# Nanobody replacements against an anti-sigma factor antagonist

The target is an anti-sigma factor antagonist from a candidate division KSB1 bacterium.

Target sequence: MQLIANTAEGITTLNLHGKLDSFTSNRLQEELLGLLVEGARKVIVDFSQVDYISSAGIRVFYVAAQRLEEISGRMVFCALPPHVKKIFDIVDMSSEFKIFATPGEAFRHLREEVS

Starting nanobody, numbered sequentially along the chain: QVQLVESGGGLVQAGGSLRLSCAASGNIRKFYTMGWYRQTPGSQRELVATILMIIGIDAGNTNYVDSVKGRFTISGDNAKNTVYLQMSSLKPEDTAVYYCNLLERNFKEGIKYNYWGQGTQVTVSS

The two are predicted to dock like this:
């Protein structure tokens, strides 16, 4: 599992690669929360290269979203592969988060959002 | 509507232990935070401990105020929407009314709902 972060116009895009499971979730959580400590506030999570996500992986994003809310930030998701989207639908994450088809749509949404 | 029922408070000697329970009922969202706050007269409510509850997954991601770390443990049974606070090595300064809290969030809309219990008295005598 690998995380690549890029920031433009105050918007941080996280490109995730590989499997988000019980073995990788602690590291992902530490890296993601570390970005928030360093000042990230508007965050896009791009799932295009994600092979698999477990309940442990899903919990990481709820923890990060809660932390972002506490500091007036926001997290959105994009580019869910079909098998990841299926899991998101099963756990009803689309009722809890904004999800976009592409990173460009997500970026435009956050850029236009008034804080 | 969500309702919270606390139990387990009481009078205990310094160095002793108590276990608080809080059961939530009603229309609860899948993702919520439960926790314990405490208050002495003339003071604001102080956070004691929180835990993230996800229905169909486990309870986890605990947080504690520094003054209780190593002495108090929060745990959850998300199948019963119930949180527990195991209080050990109790000190007179832990004397307070302890309130259960449940916080529901909708991250898509940015809306929060807080629910509070009636409170349970914990008194630690020297």
């Amino acid at each position: 599992m690998q995380l690549i972060a890029n920031t433009a116009e105050g918007i941080t895009t996280l490109n995730l690669h590989g499997k988000l499971d019980s073995f990788t979730s602690n590291r992902l959580q530490e890296e993601l929360l570390g970005l928030l400590v360093e000042g990230a506030r508007k965050v896009i999570v791009d799932f295009s290269q994600v092979d698999y996500i477990s309940s442990a992986g899903i919990r990481v994003f709820y923890v990060a979203a809660q932390r972002l809310e506490e500091i007036s930030g926001r997290m959105v998701f994009c580019a869910l592969p079909p098998h990841v989207k299926k899991i998101f639908d099963i756990v009803d994450m689309s009722s809890e988060f904004k999800i976009f088809a592409t990173p460009g749509e997500a970026f435009r949404h956050l850029r236009e959002e008034v804080s | 509507q969500v309702q919270l029922v606390e139990s387990g408070g009481g009078l205990v000697q310094a160095g002793g232990s108590l276990r608080l329970s809080c059961a939530a009922s009603g229309n609860i969202r899948k993702f919520y935070t439960m926790g314990w706050y405490r208050q002495t007269p003339g003071s604001q409510r102080e956070l004691v401990a929180t835990i993230l509850m996800i229905i169909g997954i486990d309870a986890g991601n605990t947080n504690y105020v520094d003054s209780v770390k190593g002495r108090f443990t929060i745990s959850g049974d998300n199948a019963k929407n119930t949180v527990y606070l195991q209080m050990s090595s109790l000190k007179p300064e832990d004397t307070a009314v302890y309130y259960c809290n449940l916080l529901e969030r909708n991250f898509k809309e940015g809306i929060k709902y807080n629910y509070w219990g009636q409170g349970t008295q914990v008194t630690v005598s020297s």

All structures here are modeled, and the effects on binding are estimates that no experiment has tested.

## Mutant 1

Does Thr33→Lys + Asp58→Met + Phe107→His improve on the parent, which for now is the starting nanobody?

No, a large regression is predicted. In the parent, Thr33 hydrogen-bonds to target Gln66, Asp58 makes a backbone hydrogen bond to target Arg59, and Phe107 nestles among target Tyr62, Ala65, Gln66, Glu69 and Phe97. The mutant cannot be placed reliably on the target, and no single replacement can be blamed.

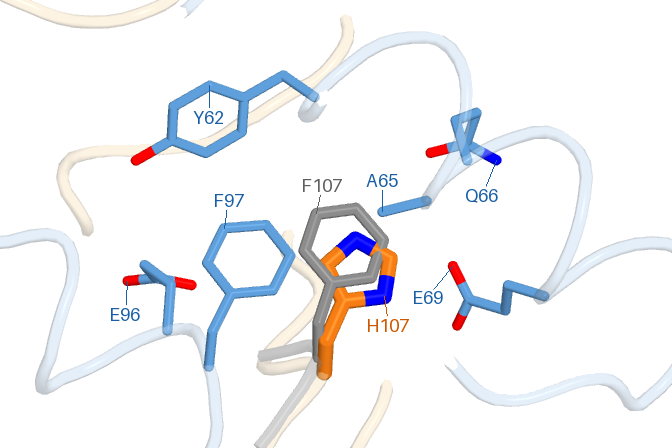
Phe107→His, with the old side chain gray, the new one orange, and target Tyr62, Ala65, Gln66, Glu69, Glu96 and Phe97 blue. Each close-up shows one of several predicted models, with close polar atoms joined by dashes; the text goes by what most predictions agree on, which may be fewer bonds.

## Mutant 2

Would the nanobody bind better or worse after Phe107→Gly?

Worse, according to the prediction. Glycine keeps the backbone-to-backbone hydrogen bond with target Glu96 but surrenders the ring's packing. Although binder Phe31 gains contact with target Ala65, binder Thr33 and Arg105 lose their hydrogen bonds to target Gln66. The ring probably both fills space and steadies its polar neighbors.

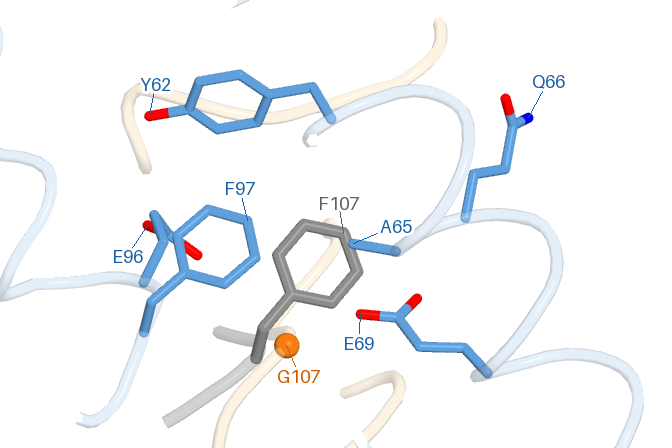
Phe107→Gly beside target Tyr62, Ala65, Gln66, Glu69, Glu96 and Phe97.

## Mutant 3

Is Leu52→Gly + Ile57→Asn + Phe107→Met a stronger binder than the parent?

No, it is predicted to be far weaker. Besides the Phe107 contacts, the parent has a backbone hydrogen bond from Leu52 to target Arg59 and rests Ile57 against target Ser55. Losing hydrophobic bulk may be costly, but no dependable complex emerges to show which change matters.

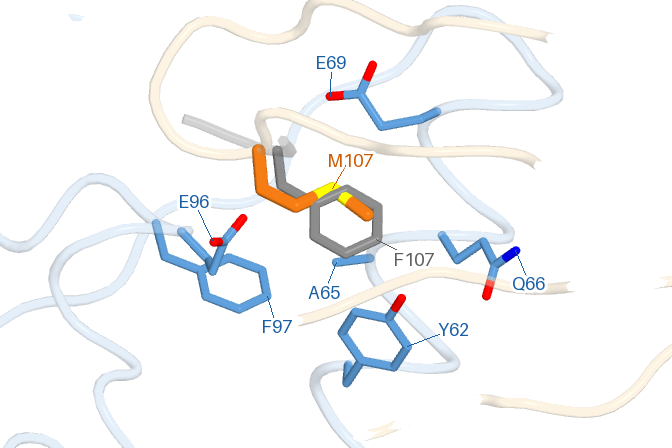
Phe107→Met beside target Tyr62, Ala65, Gln66, Glu69, Glu96 and Phe97.

## Mutant 4

Does Ile54→Ser represent an improvement in binding?

No, predicted binding is neither better nor worse, so the parent stays. Binder Ile54 leans on target Arg59, which serine only grazes. New contacts may compensate: binder Lys30 forms a salt bridge with target Asp92, and binder Phe31 meets target Arg59 and Val91.

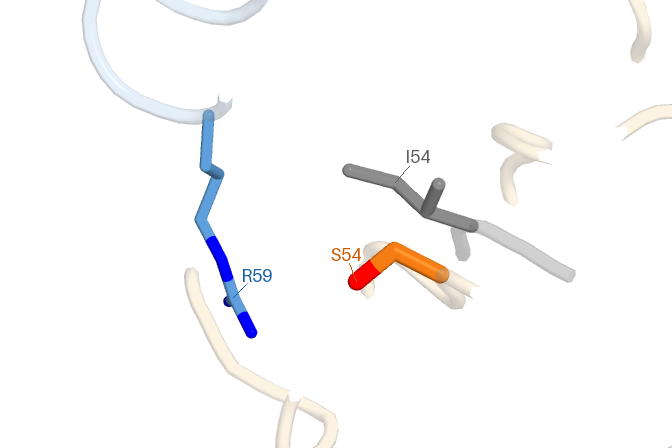
Ile54→Ser beside target Arg59.

## Mutant 5

Would the nanobody bind better or worse after Lys112→Glu?

Worse, the modeling suggests. The parent's Lys112 lies against target Glu69, next to the equally acidic Glu70. The mutant's placement is uncertain, but repulsion between negative charges is a reasonable explanation.

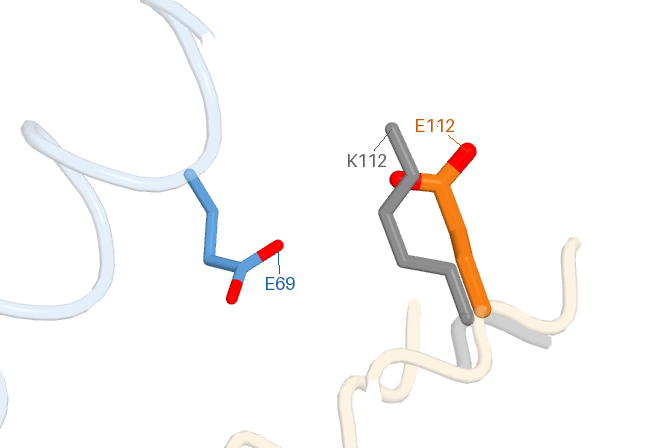
Lys112→Glu beside target Glu69.

## Mutant 6

Does Arg29→Lys + Asp58→Tyr + Phe107→Leu + Lys108→Arg make a stronger binder?

No, a much weaker one is expected. The parent's Arg29 forms a salt bridge with target Glu96, and its Lys108 runs along target Glu96, Phe97 and Lys98. Both positions stay positive but change shape, while the binder also loses Asp58 and the Phe107 ring. Without a trustworthy complex, the cause remains open.

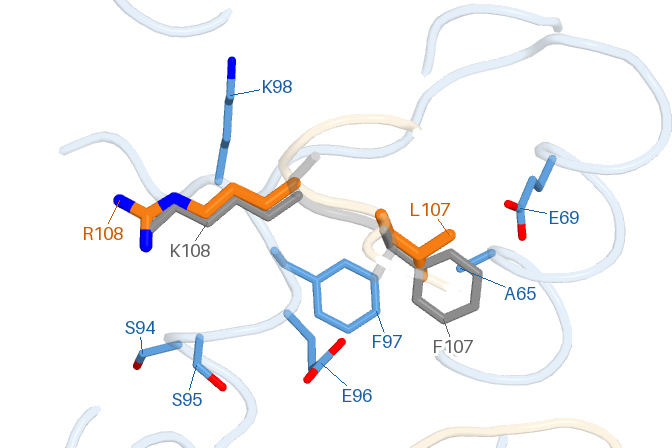
Phe107→Leu + Lys108→Arg beside target Ala65, Glu69 and Ser94 through Lys98.

## Mutant 7

Is Leu52→Met + Ile55→Pro + Lys112→Arg an improvement?

Yes, a predicted improvement, and it becomes the parent. Where binder Leu52 offers a backbone hydrogen bond to target Arg59, flexible Met52 fits against target Tyr62, Val63 and Gln66. Binder Arg112 keeps lysine's contact with target Glu69 and adds a salt bridge, consistent with a preference for positive charge there. Binder Pro55 brushes target Tyr62 and Val91, whereas isoleucine has no lasting contact. Any of the three may contribute.

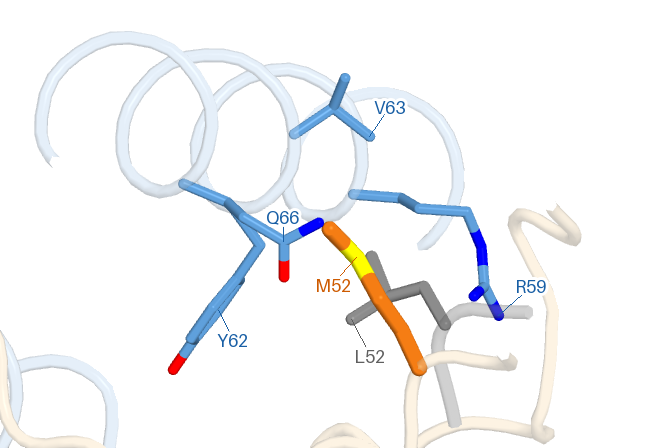
Leu52→Met beside target Arg59, Tyr62, Val63 and Gln66.

## Mutant 8

Would the nanobody bind better or worse with Ile54→Glu + Arg105→Leu + Asn106→Gly + Phe107→Leu?

Far worse, by prediction. The parent's Arg105 hydrogen-bonds to target Gln66 and pairs with target Glu69, which leucine's side chain cannot do. The replacements also remove binder Ile54, lying against target Arg59 and Tyr62, binder Asn106, bonded to the target's Ser95 backbone, and the Phe107 ring. These losses may add up, though the mutant has no convincing bound arrangement to inspect.

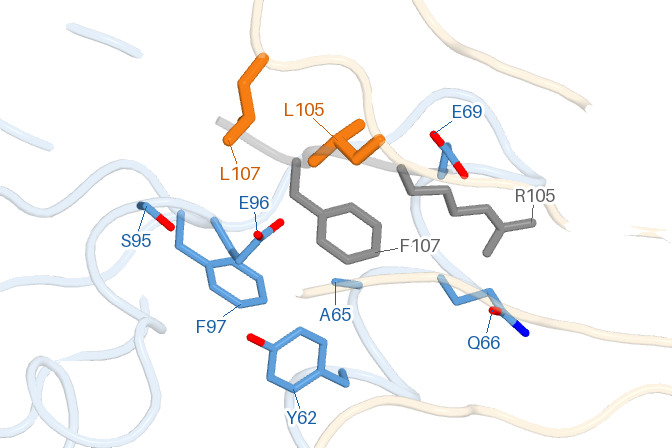
Arg105→Leu + Phe107→Leu, overlaid on the parent's pose, beside target Tyr62, Ala65, Gln66, Glu69 and Ser95 through Phe97.

## Mutant 9

Is Thr33→Leu a stronger binder than the parent?

No, it is computed to be weaker. Leucine still touches target Gln66 but lacks the hydroxyl to keep threonine's hydrogen bond, suggesting that this amide prefers a small polar partner. Elsewhere, binder Asn61 loses its hydrogen bond to target Arg59, while binder Lys108 gains one to the backbone of target Ser94.

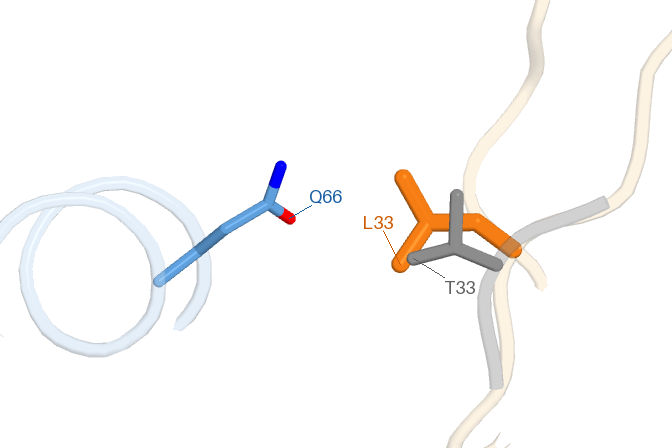
Thr33→Leu beside target Gln66.

## Mutant 10

Does Arg29→His + Lys30→Ile + Ile57→Gly + Asp58→Gly improve binding?

No, modeled binding falls sharply. Two scarcely engaged binder positions gain partners: His29 hydrogen-bonds to target Glu96, and Ile30 meets target Val91 and Asp92. However, the glycines give up Ile57's packing against target Ser55 and Arg59, along with Asp58's backbone hydrogen bond to that arginine. Those losses, perhaps with a floppier CDR2 loop, may outweigh the gains.

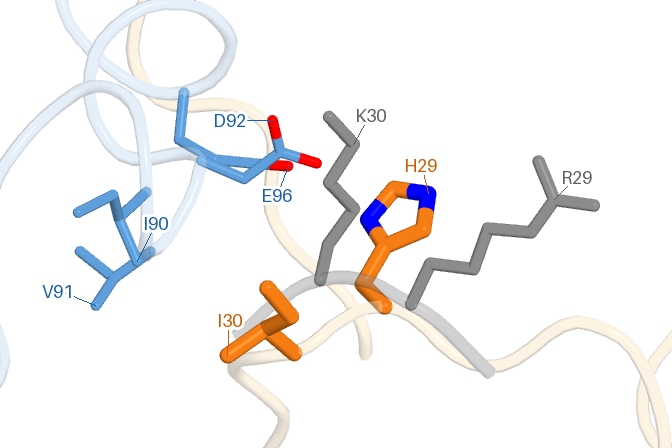
Arg29→His + Lys30→Ile, with the parent overlaid on the new pose, beside target Ile90, Val91, Asp92 and Glu96.

## Mutant 11

Would the nanobody bind better or worse after Phe31→Asn + Asp58→Thr + Arg105→Lys + Phe107→Leu?

Much worse is the prediction. The parent's Phe31 and Phe107 both contact target Tyr62, and both rings disappear. Binder Lys105 keeps the charge but lacks arginine's broad hydrogen-bonding group, and Thr58 could shift the backbone that bonds to target Arg59. These are only possibilities, since the mutant's position is unresolved.

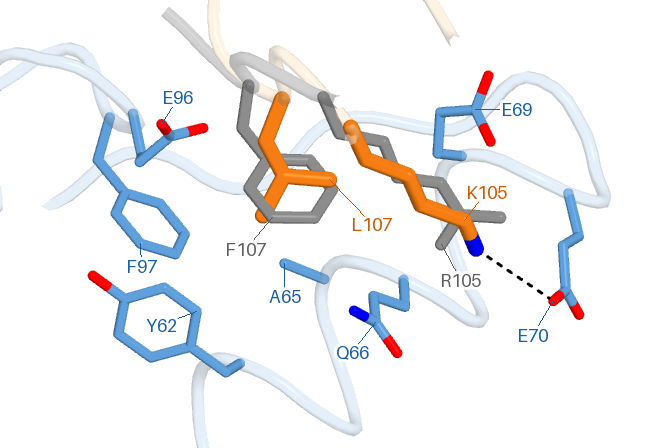
Arg105→Lys + Phe107→Leu beside target Tyr62, Ala65, Gln66, Glu69, Glu70, Glu96 and Phe97.

## Mutant 12

Does Gly110→Glu bind more strongly than the parent?

Yes, it is predicted to, and it becomes the parent. Binder Gly110 has no stable partner, whereas glutamate reaches target Arg74 to form a salt bridge. That attraction apparently outweighs the nearby negative charge of target Glu113.

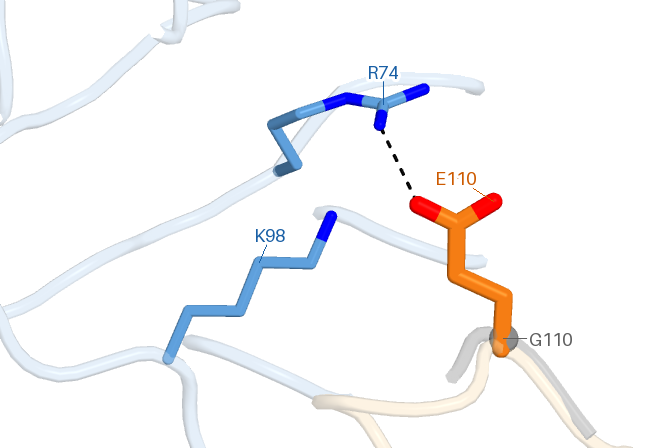
Gly110→Glu beside target Arg74 and Lys98.

## Mutant 13

Does Pro55→Asn + Arg105→Tyr + Lys108→Arg represent an improvement?

No, the computed result is a large regression. In this parent, Pro55 rests on target Asp92, Lys108 lies against target Phe97 and Lys98, and Arg105 forms a salt bridge with target Glu69. Neutral tyrosine cannot keep that bridge, a plausible cost, but with no reliable complex the other replacements remain suspects too.

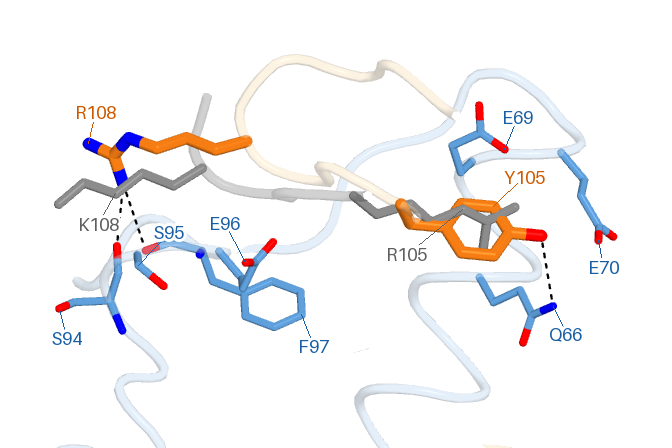
Arg105→Tyr + Lys108→Arg beside target Gln66, Glu69, Glu70 and Ser94 through Phe97.

## Mutant 14

Would the nanobody bind better or worse after Leu103→Val?

Better, as modeled, so valine is carried forward. Neither side chain consistently touches the target. Binder Asn106 even loses a hydrogen bond to target Glu96, and binder Phe107 loses contact with target Glu69, so the contacts do not explain the gain.

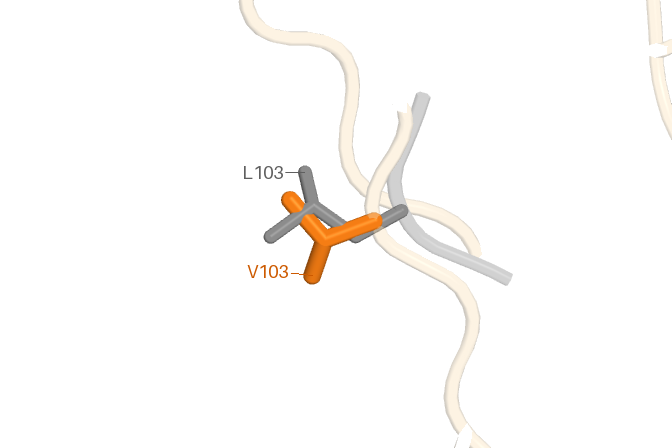
Leu103→Val, with no target residue near enough to draw.

## Mutant 15

Is Ile54→Tyr + Glu104→Gly + Tyr113→Glu + Asn114→Glu a stronger binder than the parent?

Yes, stronger binding is predicted, and all four replacements are kept. Binder Tyr54 contacts target Arg59 and Tyr62 as isoleucine does, and its ring may suit those flat side chains. The other three positions make no persistent contact before or after. Nearby, binder Pro55 gains packing against target Tyr62 as Met52 loses it, binder Ile57 reaches target Ile58 and Val91, and binder Asn61 loses its hydrogen bond to target Arg59. CDR2 may fit better overall, but no replacement earns the credit alone.

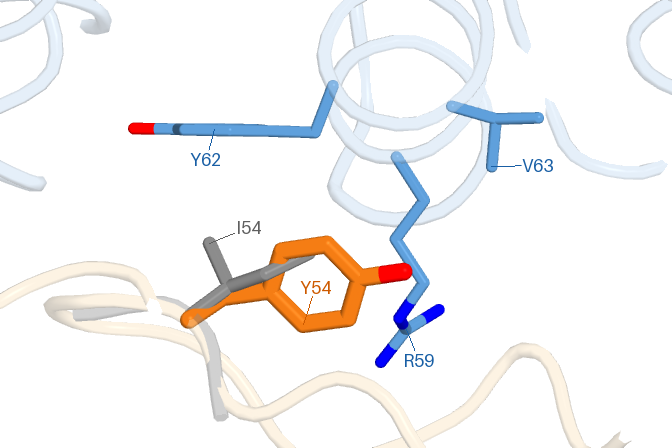
Ile54→Tyr beside target Arg59, Tyr62 and Val63.

## What the predictions favor

Mutant 15 is the best design overall, with a confidently modeled interface and far better predicted binding than the starting nanobody. It also carries the replacements from mutants 7, 12 and 14.

Final sequence: QVQLVESGGGLVQAGGSLRLSCAASGNIRKFYTMGWYRQTPGSQRELVATIMMYPGIDAGNTNYVDSVKGRFTISGDNAKNTVYLQMSSLKPEDTAVYYCNLVGRNFKEEIREEYWGQGTQVTVSS

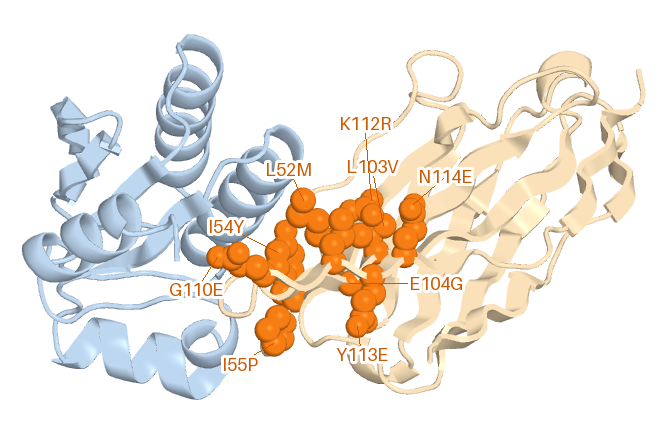
The final complex, with the target pale blue, the binder pale orange and side chains that differ from the start as orange spheres.

The predictions favor an aromatic residue surrounded by well-matched polar groups. Binder Phe107 sits against target Ala65, Gln66 and Phe97, while binder Thr33 and Arg105 hydrogen-bond to that glutamine. The backbones of binder Phe107 and Lys108 pair with that of target Glu96. In CDR2, largely nonpolar Met52, Tyr54, Pro55 and Ile57 cover the target helix around Arg59 and Tyr62, although position 54 also tolerates serine in the starting design.

Charge is best matched locally: binder Arg105 faces target Glu69 and Glu70, binder Lys30 faces target Asp92, and binder Glu110 faces target Arg74 and Lys98.

On the binder, the predictions argue against stripping the side chain from position 107, trading Thr33 for leucine, or making position 112 acidic. Replacing Ile57, Asp58, Arg105 or Lys108 also looks risky, though that evidence comes only from combined replacements.